Antibody variants against a DUF5659 domain-containing protein

The surface covered by this antibody Fv consisted of a helix near the target's C terminus, rich in positive charge, together with the short tail beyond it and a neighboring loop. The target was a DUF5659 domain-containing protein from Geobacteraceae. All structures were predicted, and every judgment about binding was computed from their interfaces rather than measured.

The target sequence was: MTRPPEFQTTDLDLAAAIMTGTGKQPGAFRQPGQPLVAFEFKDDEATRAIILSYASGDLCQNVKRFAACRAWLYRQAKGVR

The starting antibody was: VH: QVQLVQSGAEVKKPGSSVKVSCKASGGTFSNYDISWVRQAPGQGLEYLGEVNPAYDYINYNKKFKGRVTITADKSTSTAYMELSSLRSEDTAVYYCARDRFDRSPSVKYEAYWGQGTMVTVSS VL: DVVMTQSPLSLPVTLGQPASISCRSSQSLVNSNGNTILNWFQQRPGQSPRRLIYKVSNRDSGVPDRFSGSGSGTDFTLKISRVEAEDVGVYYCMQASLDPDTFGQGTKLEIK

Co-folded model of the target and the binder:
């Protein structure tokens, strides 16, 4: 038995899309030597669906909800050491 | 070490626009959040918005109904804030401020504020 | 918008005595990672604001250790253990956890 894999990204828009589509809040951390904060989600079926739609250019989401998630995630990144 | 130098005071008529510059020296411009805050005479502080080129991120306070435009020019290490459709209520000192990023416990950082730009809107 | 309420708005203090400024937010400022972006600023007469405290309790570089911040959730406090003449000015709390950034109304500290 293995832990569910985790998905990490420094793409703020992708992280906001996952949060908007799944309602899940990511972990946020900075890897040593990296300038950008990474966002971490559990790599489950809902998250993969968003990633695929995002990558294909087919993802559609509520604009106000996405903008709110994006602003919220940016503010979490500002807090990471 | 890091300094934020703003453009000079301006007197503007109602209905016009003003563009305030904020030039950063020291450190890298693309690794910093540059925020814009104003202070009307005798009043408190009010957030206008911010820019962070490292995240391709710009945010505006919706209170200003799209009258604020914030940009950054990496080649000159300069951020800009433009306020359009000026009213007398927009008379204030406009500040830029850089947010500090702390990448390790040993790195010494502090927040930096520009000297302020007085914008006076009068007939 | 998150409303930040400071108390008192005017704070006359005798030199060498402690001072305490309260800041209350209309919403919890704790994010899912336990971080709270609640900052304190000092504005001396005729000067730009200067950040004293970031993320509730961390002093900025060059800020004297007589300044300390504390609190959680919706209630936050700035303390000055021994007020000095150079501490005269207006103090603001500010939250950046929720969009848009919002400031308290300010507390004017004066030497009586």
């Amino acid at each position: 038995m293995t832990r569910p894999p985790e998905f990490q990204t420094t793409d703020l828009d992708l992280a906001a899309a996952i949060m908007t589509g799944t309602g899940k809040q990511p972990g946020a951390f900075r890897q040593p030597g990296q300038p950008l904060v990474a966002f971490e989600f559990k790599d489950d079926e809902a998250t993969r669906a968003i990633i695929l739609s995002y990558a294909s250019g087919d993802l559609c989401q509520n604009v106000k909800r996405f903008a709110a998630c994006r602003a919220w995630l940016y503010r979490q990144a500002k807090g990471v050491r | 070490q890091v300094q934020l130098v703003q453009s000079g005071a301006e007197v503007k008529k109602p209905g016009s626009s003003v563009k305030v510059s904020c030039k950063a020296s020291g450190g890298t411009f693309s690794n910093y959040d540059i925020s814009w805050v104003r202070q009307a005479p005798g009043q408190g502080l009010e957030y206008l918005g911010e820019v962070n080129p490292a995240y391709d991120y710009i945010n505006y306070n919706k209170k200003f109904k799209g009258r604020v435009t914030i940009t950054a020019d990496k080649s000159t290490s300069t951020a800009y804030m433009e306020l359009s459709s000026l009213r007398s209520e927009d008379t204030a000192v406009y500040y830029c401020a850089r947010d500090r990023f702390d990448r390790s416990p040993s790195v010494k950082y502090e927040a930096y504020w520009g000297q302020g730009t007085m914008v006076t809107v009068s007939s | 918008d998150v409303v930040m309420t400071q108390s008192p708005l005017s704070l006359p203090v005798t030199l060498g005595q402690p001072a305490s400024i309260s800041c209350r937010s209309s919403q919890s400022l704790v994010n899912s990672n336990g971080n709270t972006i609640l900052n304190w600023f000092q504005q001396r007469p005729g000067q730009s604001p200067r950040r004293l405290i970031y993320k509730v309790s961390n002093r900025d570089s060059g800020v004297p250790d007589r300044f300390s911040g504390s609190g959680s959730g919706t209630d936050f406090t700035l303390k000055i253990s021994r007020v000095e003449a150079e501490d005269v000015g207006v103090y603001y709390c500010m939250q950046a956890s929720l969009d848009p950034d919002t400031f308290g109304q300010g507390t004017k500290l004066e030497i009586k």

Numbering ran sequentially along each chain. Antibody residues are marked here as VH or VL, and all others belong to the target. Each step was made from the baseline, the best design up to that point, and compared with it.

The first step changed E to D at VH position 50, in CDR-H2, where the glutamate formed salt bridges with R75 and K78 on the target helix. The predicted effect was negative. The variant could not be placed reliably on the target, so its contacts were unknown. Aspartate keeps the charge but is one carbon shorter, and it may have lacked the necessary reach.

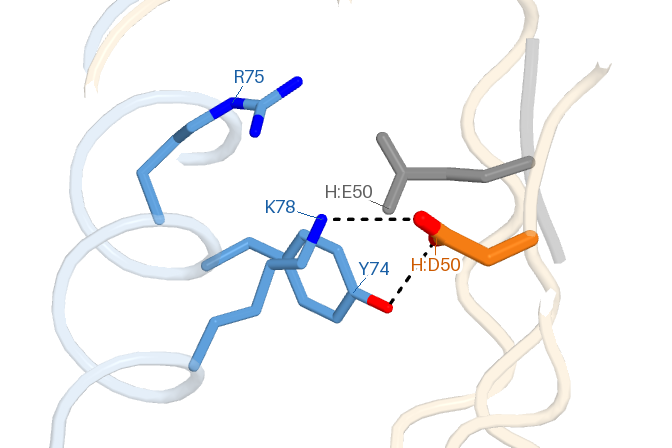
E to D at VH position 50, with the old side chain in gray, the new one in orange, and target Y74, R75 and K78 in blue. Dashes in these pictures mark polar contacts in a single prediction; the discussion ignores those that don't recur across predictions.

The second step paired N to L at VH position 52 with N to L at VL position 33. VH N52 lay against Y74 and hydrogen bonded to it, while VL N33 only grazed P26, G27 and A28. This variant was expected to be a weaker binder, and its bound arrangement was uncertain. Leucine's side chain cannot hydrogen bond to Y74, a plausible cost, though either mutation could have been responsible.

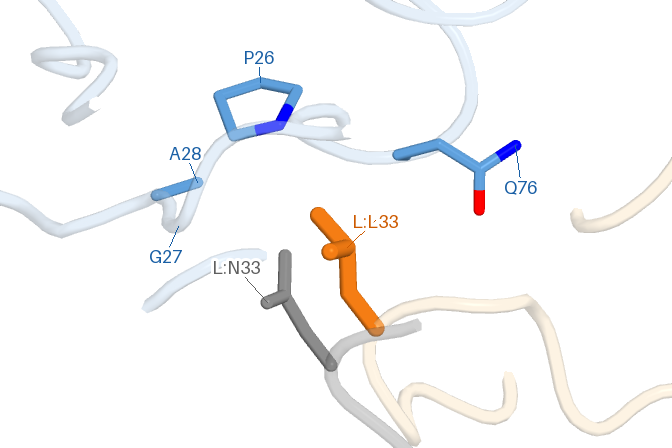
N to L at VL position 33, with target P26, G27, A28 and Q76.

Next came Y to I at VH position 55 and Y to L at VL position 54. The VH tyrosine rested on L36 and Y74 and hydrogen bonded to the V37 backbone. The VL tyrosine, a framework residue, touched R81 and hydrogen bonded to it. The pair was computed to be unfavorable. No dependable complex emerged, but losing two rings and their hydroxyls probably sacrificed both packing and polar contacts.

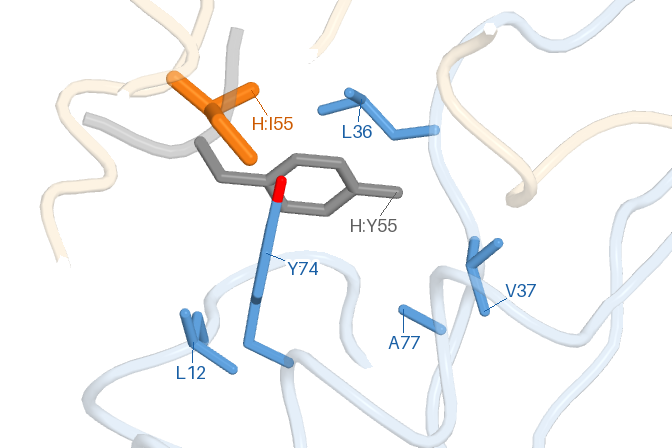
Y to I at VH position 55, overlaid on the earlier design's pose, with target L12, L36, V37, Y74 and A77.

Step four combined Y to N at VH position 57 with F to K at VH position 101. The tyrosine leaned on A71 and Y74, and the phenylalanine brushed R30. The predicted effect was strongly negative. With no trustworthy geometry to inspect, the reasons were tentative: asparagine would cover less of the helix, and lysine would bring positive charge toward an already positive surface.

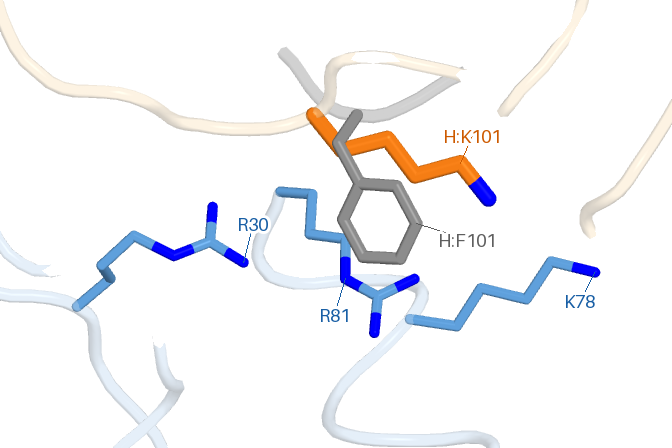
F to K at VH position 101, with target R30, K78 and R81.

Step five changed I to S at VL position 37, in CDR-L1, where isoleucine sat against K78 and G79. The predicted effect was neutral, and the baseline stayed. Serine made no consistent contact, and the loop's hydrogen bonds to Q25 and Q76 disappeared. Gains elsewhere, including a salt bridge from VL D101 to K78, may have compensated.

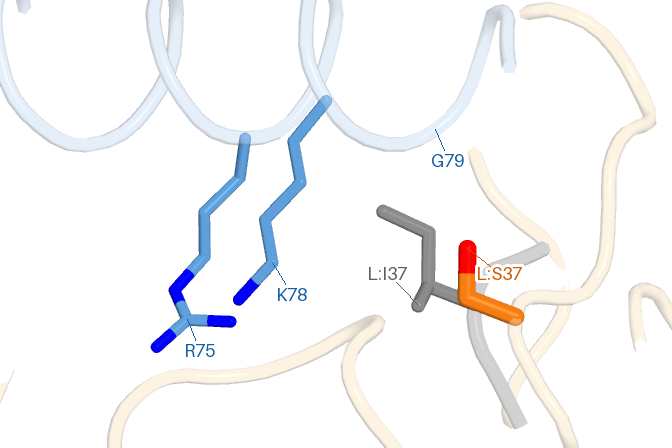
I to S at VL position 37, with target R75, K78 and G79.

In CDR-L3, step six changed L to G at VL position 98, whose leucine only skimmed W72 and R75. The variant was expected to bind about as well as the baseline and was not kept. The glycine backbone hydrogen bonded to R75, and VL D101 gained a salt bridge to K78. The leucine side chain appeared dispensable.

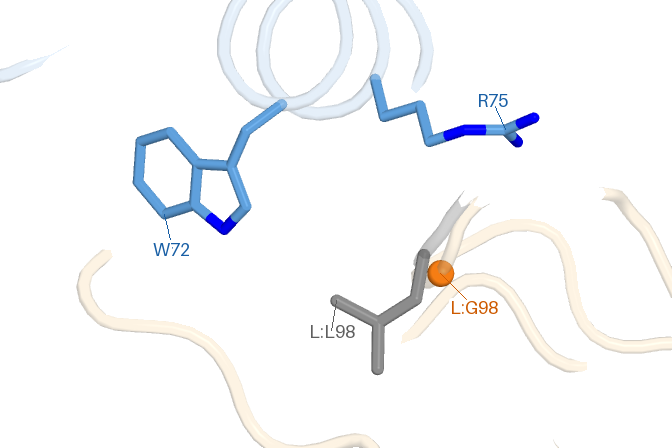
L to G at VL position 98, with target W72 and R75.

Step seven changed N to L at VL position 31, a CDR-L1 residue that touched Q76 and hydrogen bonded to it. The mutation was computed to be favorable and entered the baseline. Leucine gave up that bond but lay against both R75 and Q76. Among other shifts, VL S32 settled onto W72 and VH Y57 onto R70, while hydrogen bonds to Q25 and R70 were lost. Long polar side chains have hydrocarbon stems, and covering those may have been worth more than the original bond.

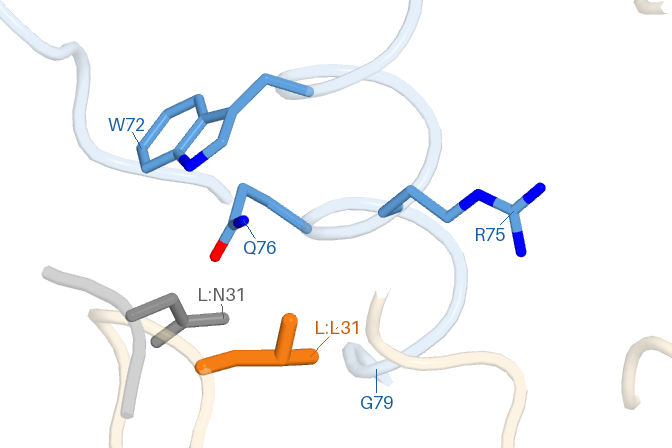
N to L at VL position 31, with target W72, R75, Q76 and G79.

Step eight changed A to G at VH position 54, in CDR-H2, where alanine made glancing contact with L36. The predicted effect was positive, and glycine was carried forward. Its own contact was just as marginal. Elsewhere, VL N33 gained a hydrogen bond to the Q76 backbone, and VH R103 lost its contacts with R81 and the like-charged R30. Glycine may have let the loop relax, but the local contacts did not explain the result.

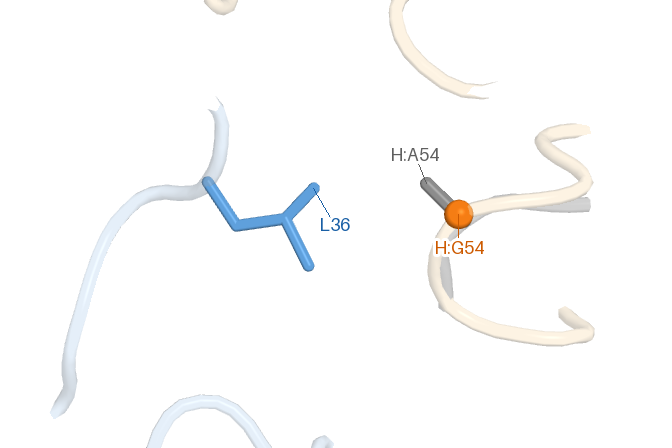
A to G at VH position 54, with target L36.

Step nine changed S to A at VL position 32. This serine rested on W72 and hydrogen bonded to Q76 through both backbone and side chain. Predicted binding was essentially unchanged, so serine stayed. Alanine preserved the W72 contact and the backbone bond, suggesting that the hydroxyl added little.

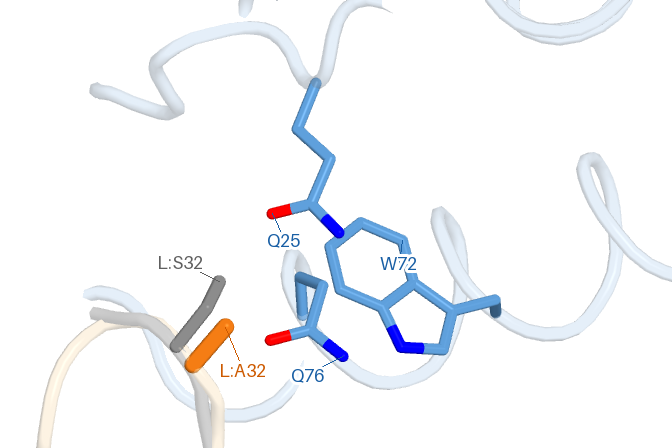
S to A at VL position 32, with target Q25, W72 and Q76.

In CDR-H1, step ten changed N to M at VH position 31, where asparagine lay against P35. The mutation was computed to be neutral and was left behind. Methionine found no lasting partner, and VH F101 lost contacts with R30, Y74 and K78. The contacts did not reveal why those losses cost so little.

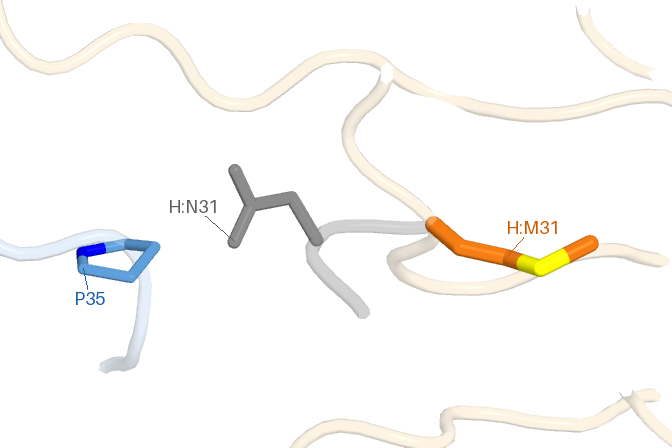
N to M at VH position 31, with target P35.

Step eleven joined R to T at VH position 100 with K to Y at VL position 55. The arginine, in CDR-H3, had no regular target contact. The lysine, in CDR-L2, hydrogen bonded to the G79 backbone but held its positive charge close to R81. This variant was expected to be a much stronger binder and became the baseline.

The new tyrosine lay across G79 and R81 and hydrogen bonded to the K78 backbone, while the threonine made no persistent contact. VL N33 shifted its hydrogen bond from the Q76 backbone to that of G79, and VL N35 gained one to R81. Replacing repulsion with aromatic packing was a plausible explanation, but both mutations removed positive charge, and their contributions were not separated.

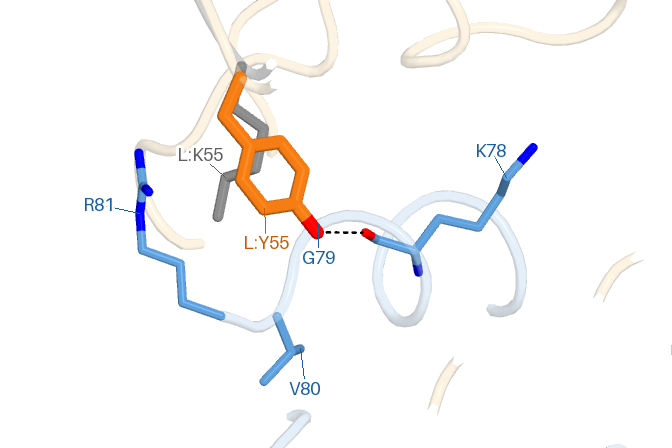
K to Y at VL position 55, with target K78, G79, V80 and R81.

Step twelve made Y to V at VL position 55 and L to H at VL position 98. The tyrosine engaged K78, G79 and R81, whereas the leucine scarcely reached R75. Together they were computed to be highly unfavorable. Valine retained only the R81 contact, histidine remained peripheral, and VL S32 lost its packing against W72. A short, branched side chain probably could not span the target's tail, although histidine may have contributed too.

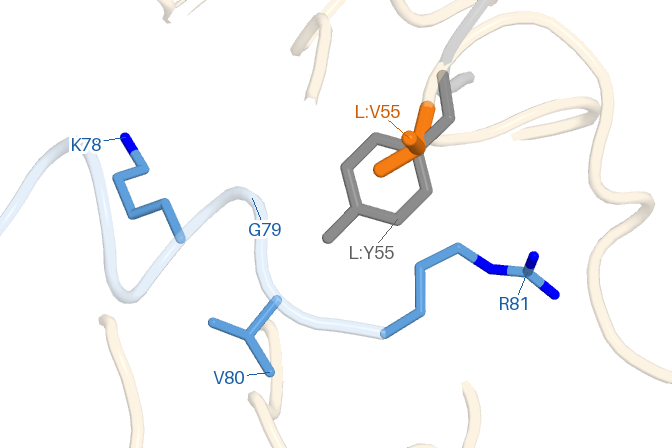
Y to V at VL position 55, with target K78, G79, V80 and R81.

On the other chain, step thirteen changed Y to V at VH position 55. In this baseline the ring nestled against L12, L36 and Y74, with a hydrogen bond to the V37 backbone. A much weaker binder was expected. Valine lost all those contacts and made just a backbone hydrogen bond to R70. As a single mutation, it showed that this tyrosine mattered to the prediction, probably by filling a hydrophobic patch while satisfying a backbone polar group.

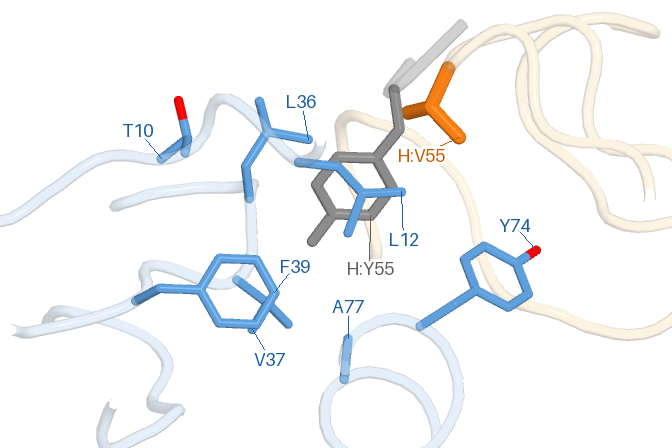
Y to V at VH position 55, with target T10, L12, L36, V37, F39, Y74 and A77.

Step fourteen combined Y to K at VL position 55 with D to Y at VL position 101. The tyrosine contacted K78, G79 and R81, and the aspartate formed a salt bridge with R75. The predicted effect was large and negative. Lysine bonded only to the G79 backbone. VL Y101 lay against R75 and K78 but offered no countercharge, and VH E50 also lost its bridge to R75. Poorer charge pairing and poorer coverage of the tail could both have contributed.

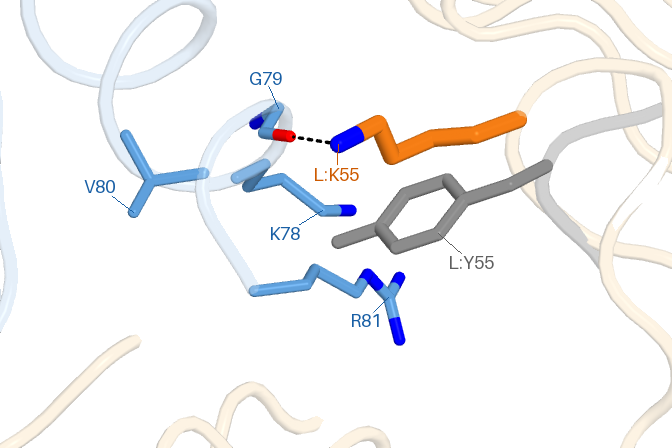
Y to K at VL position 55, with target K78, G79, V80 and R81.

Step fifteen paired N to L at VH position 52 with R to E at VH position 103. The asparagine touched and hydrogen bonded to Y74, and the arginine lay against R30 and R81 despite sharing their charge. The combination was computed to be strongly unfavorable. Leucine still touched Y74 without the bond, glutamate touched only R30, and VL N35 lost its hydrogen bond to R81. Those losses may have outweighed any benefit from reversing the charge.

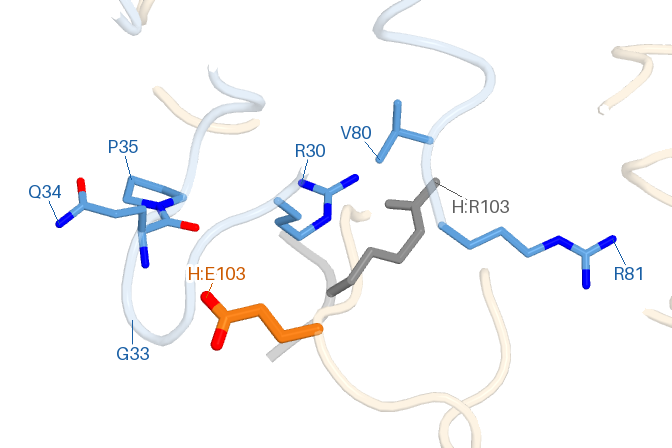
R to E at VH position 103, with target R30, G33, Q34, P35, V80 and R81.

Step sixteen made D to Y at VH position 102 and Y to K at VL position 55. The aspartate rested on P35, while the VL tyrosine covered G79 and R81 and bonded to the K78 backbone. The variant was expected to be a weaker binder. VH Y102 reached both Q34 and P35, and the lysine touched G79 and bonded to the G79 and V80 backbones. However, R81 lost both the tyrosine ring and its bond from VL N35, which the added contacts may not have offset.

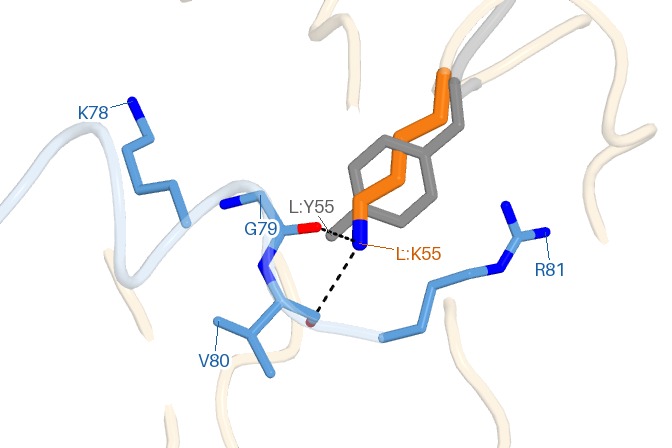
Y to K at VL position 55, shown beside target K78, G79, V80 and R81.

The best design overall came from step eleven. It carried A to G at VH position 54, R to T at VH position 100, N to L at VL position 31 and K to Y at VL position 55. Its interface was predicted with confidence, and it was expected to be a much stronger binder than the starting antibody.

Its sequence was: VH: QVQLVQSGAEVKKPGSSVKVSCKASGGTFSNYDISWVRQAPGQGLEYLGEVNPGYDYINYNKKFKGRVTITADKSTSTAYMELSSLRSEDTAVYYCARDTFDRSPSVKYEAYWGQGTMVTVSS VL: DVVMTQSPLSLPVTLGQPASISCRSSQSLVLSNGNTILNWFQQRPGQSPRRLIYYVSNRDSGVPDRFSGSGSGTDFTLKISRVEAEDVGVYYCMQASLDPDTFGQGTKLEIK

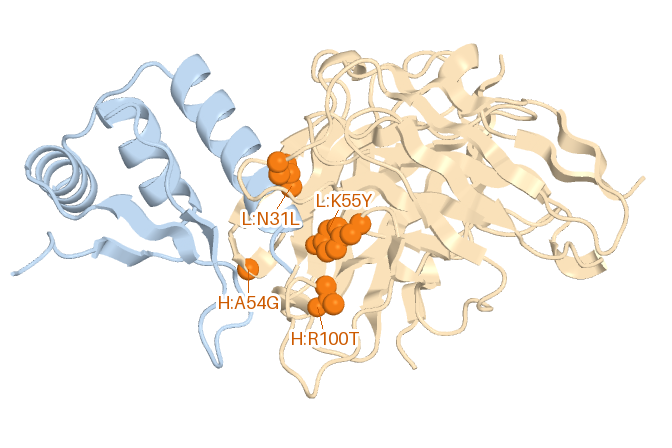
The whole final complex, with the target in pale blue, the antibody in pale orange, and side chains that differ from the start as orange spheres.

Taken together, the predictions favored acidic side chains facing R75 and K78, flanked by aromatic ones. The acids were VH E50, where aspartate was a poorer substitute, and VL D99 and VL D101. Around Y74 stood the rings of VH Y55, VH Y57 and VH F101, with hydrogen bonds from VH D33 and VH N52. Of those five, only VH Y55 was tested alone. At the tail, the predictions favored designs with tyrosine at VL position 55, although every change there came with a second mutation. They also favored leucine at VL position 31, against Q76, and glycine at VH position 54.

Smaller side chains were tolerated at VL positions 32, 37 and 98, as was methionine at VH position 31. The predictions argued against trading interface tyrosines for smaller aliphatic residues and, on the evidence of paired mutations, against removing the hydrogen bond from VH N52, stripping countercharge from R75, or placing lysine near the target's arginines.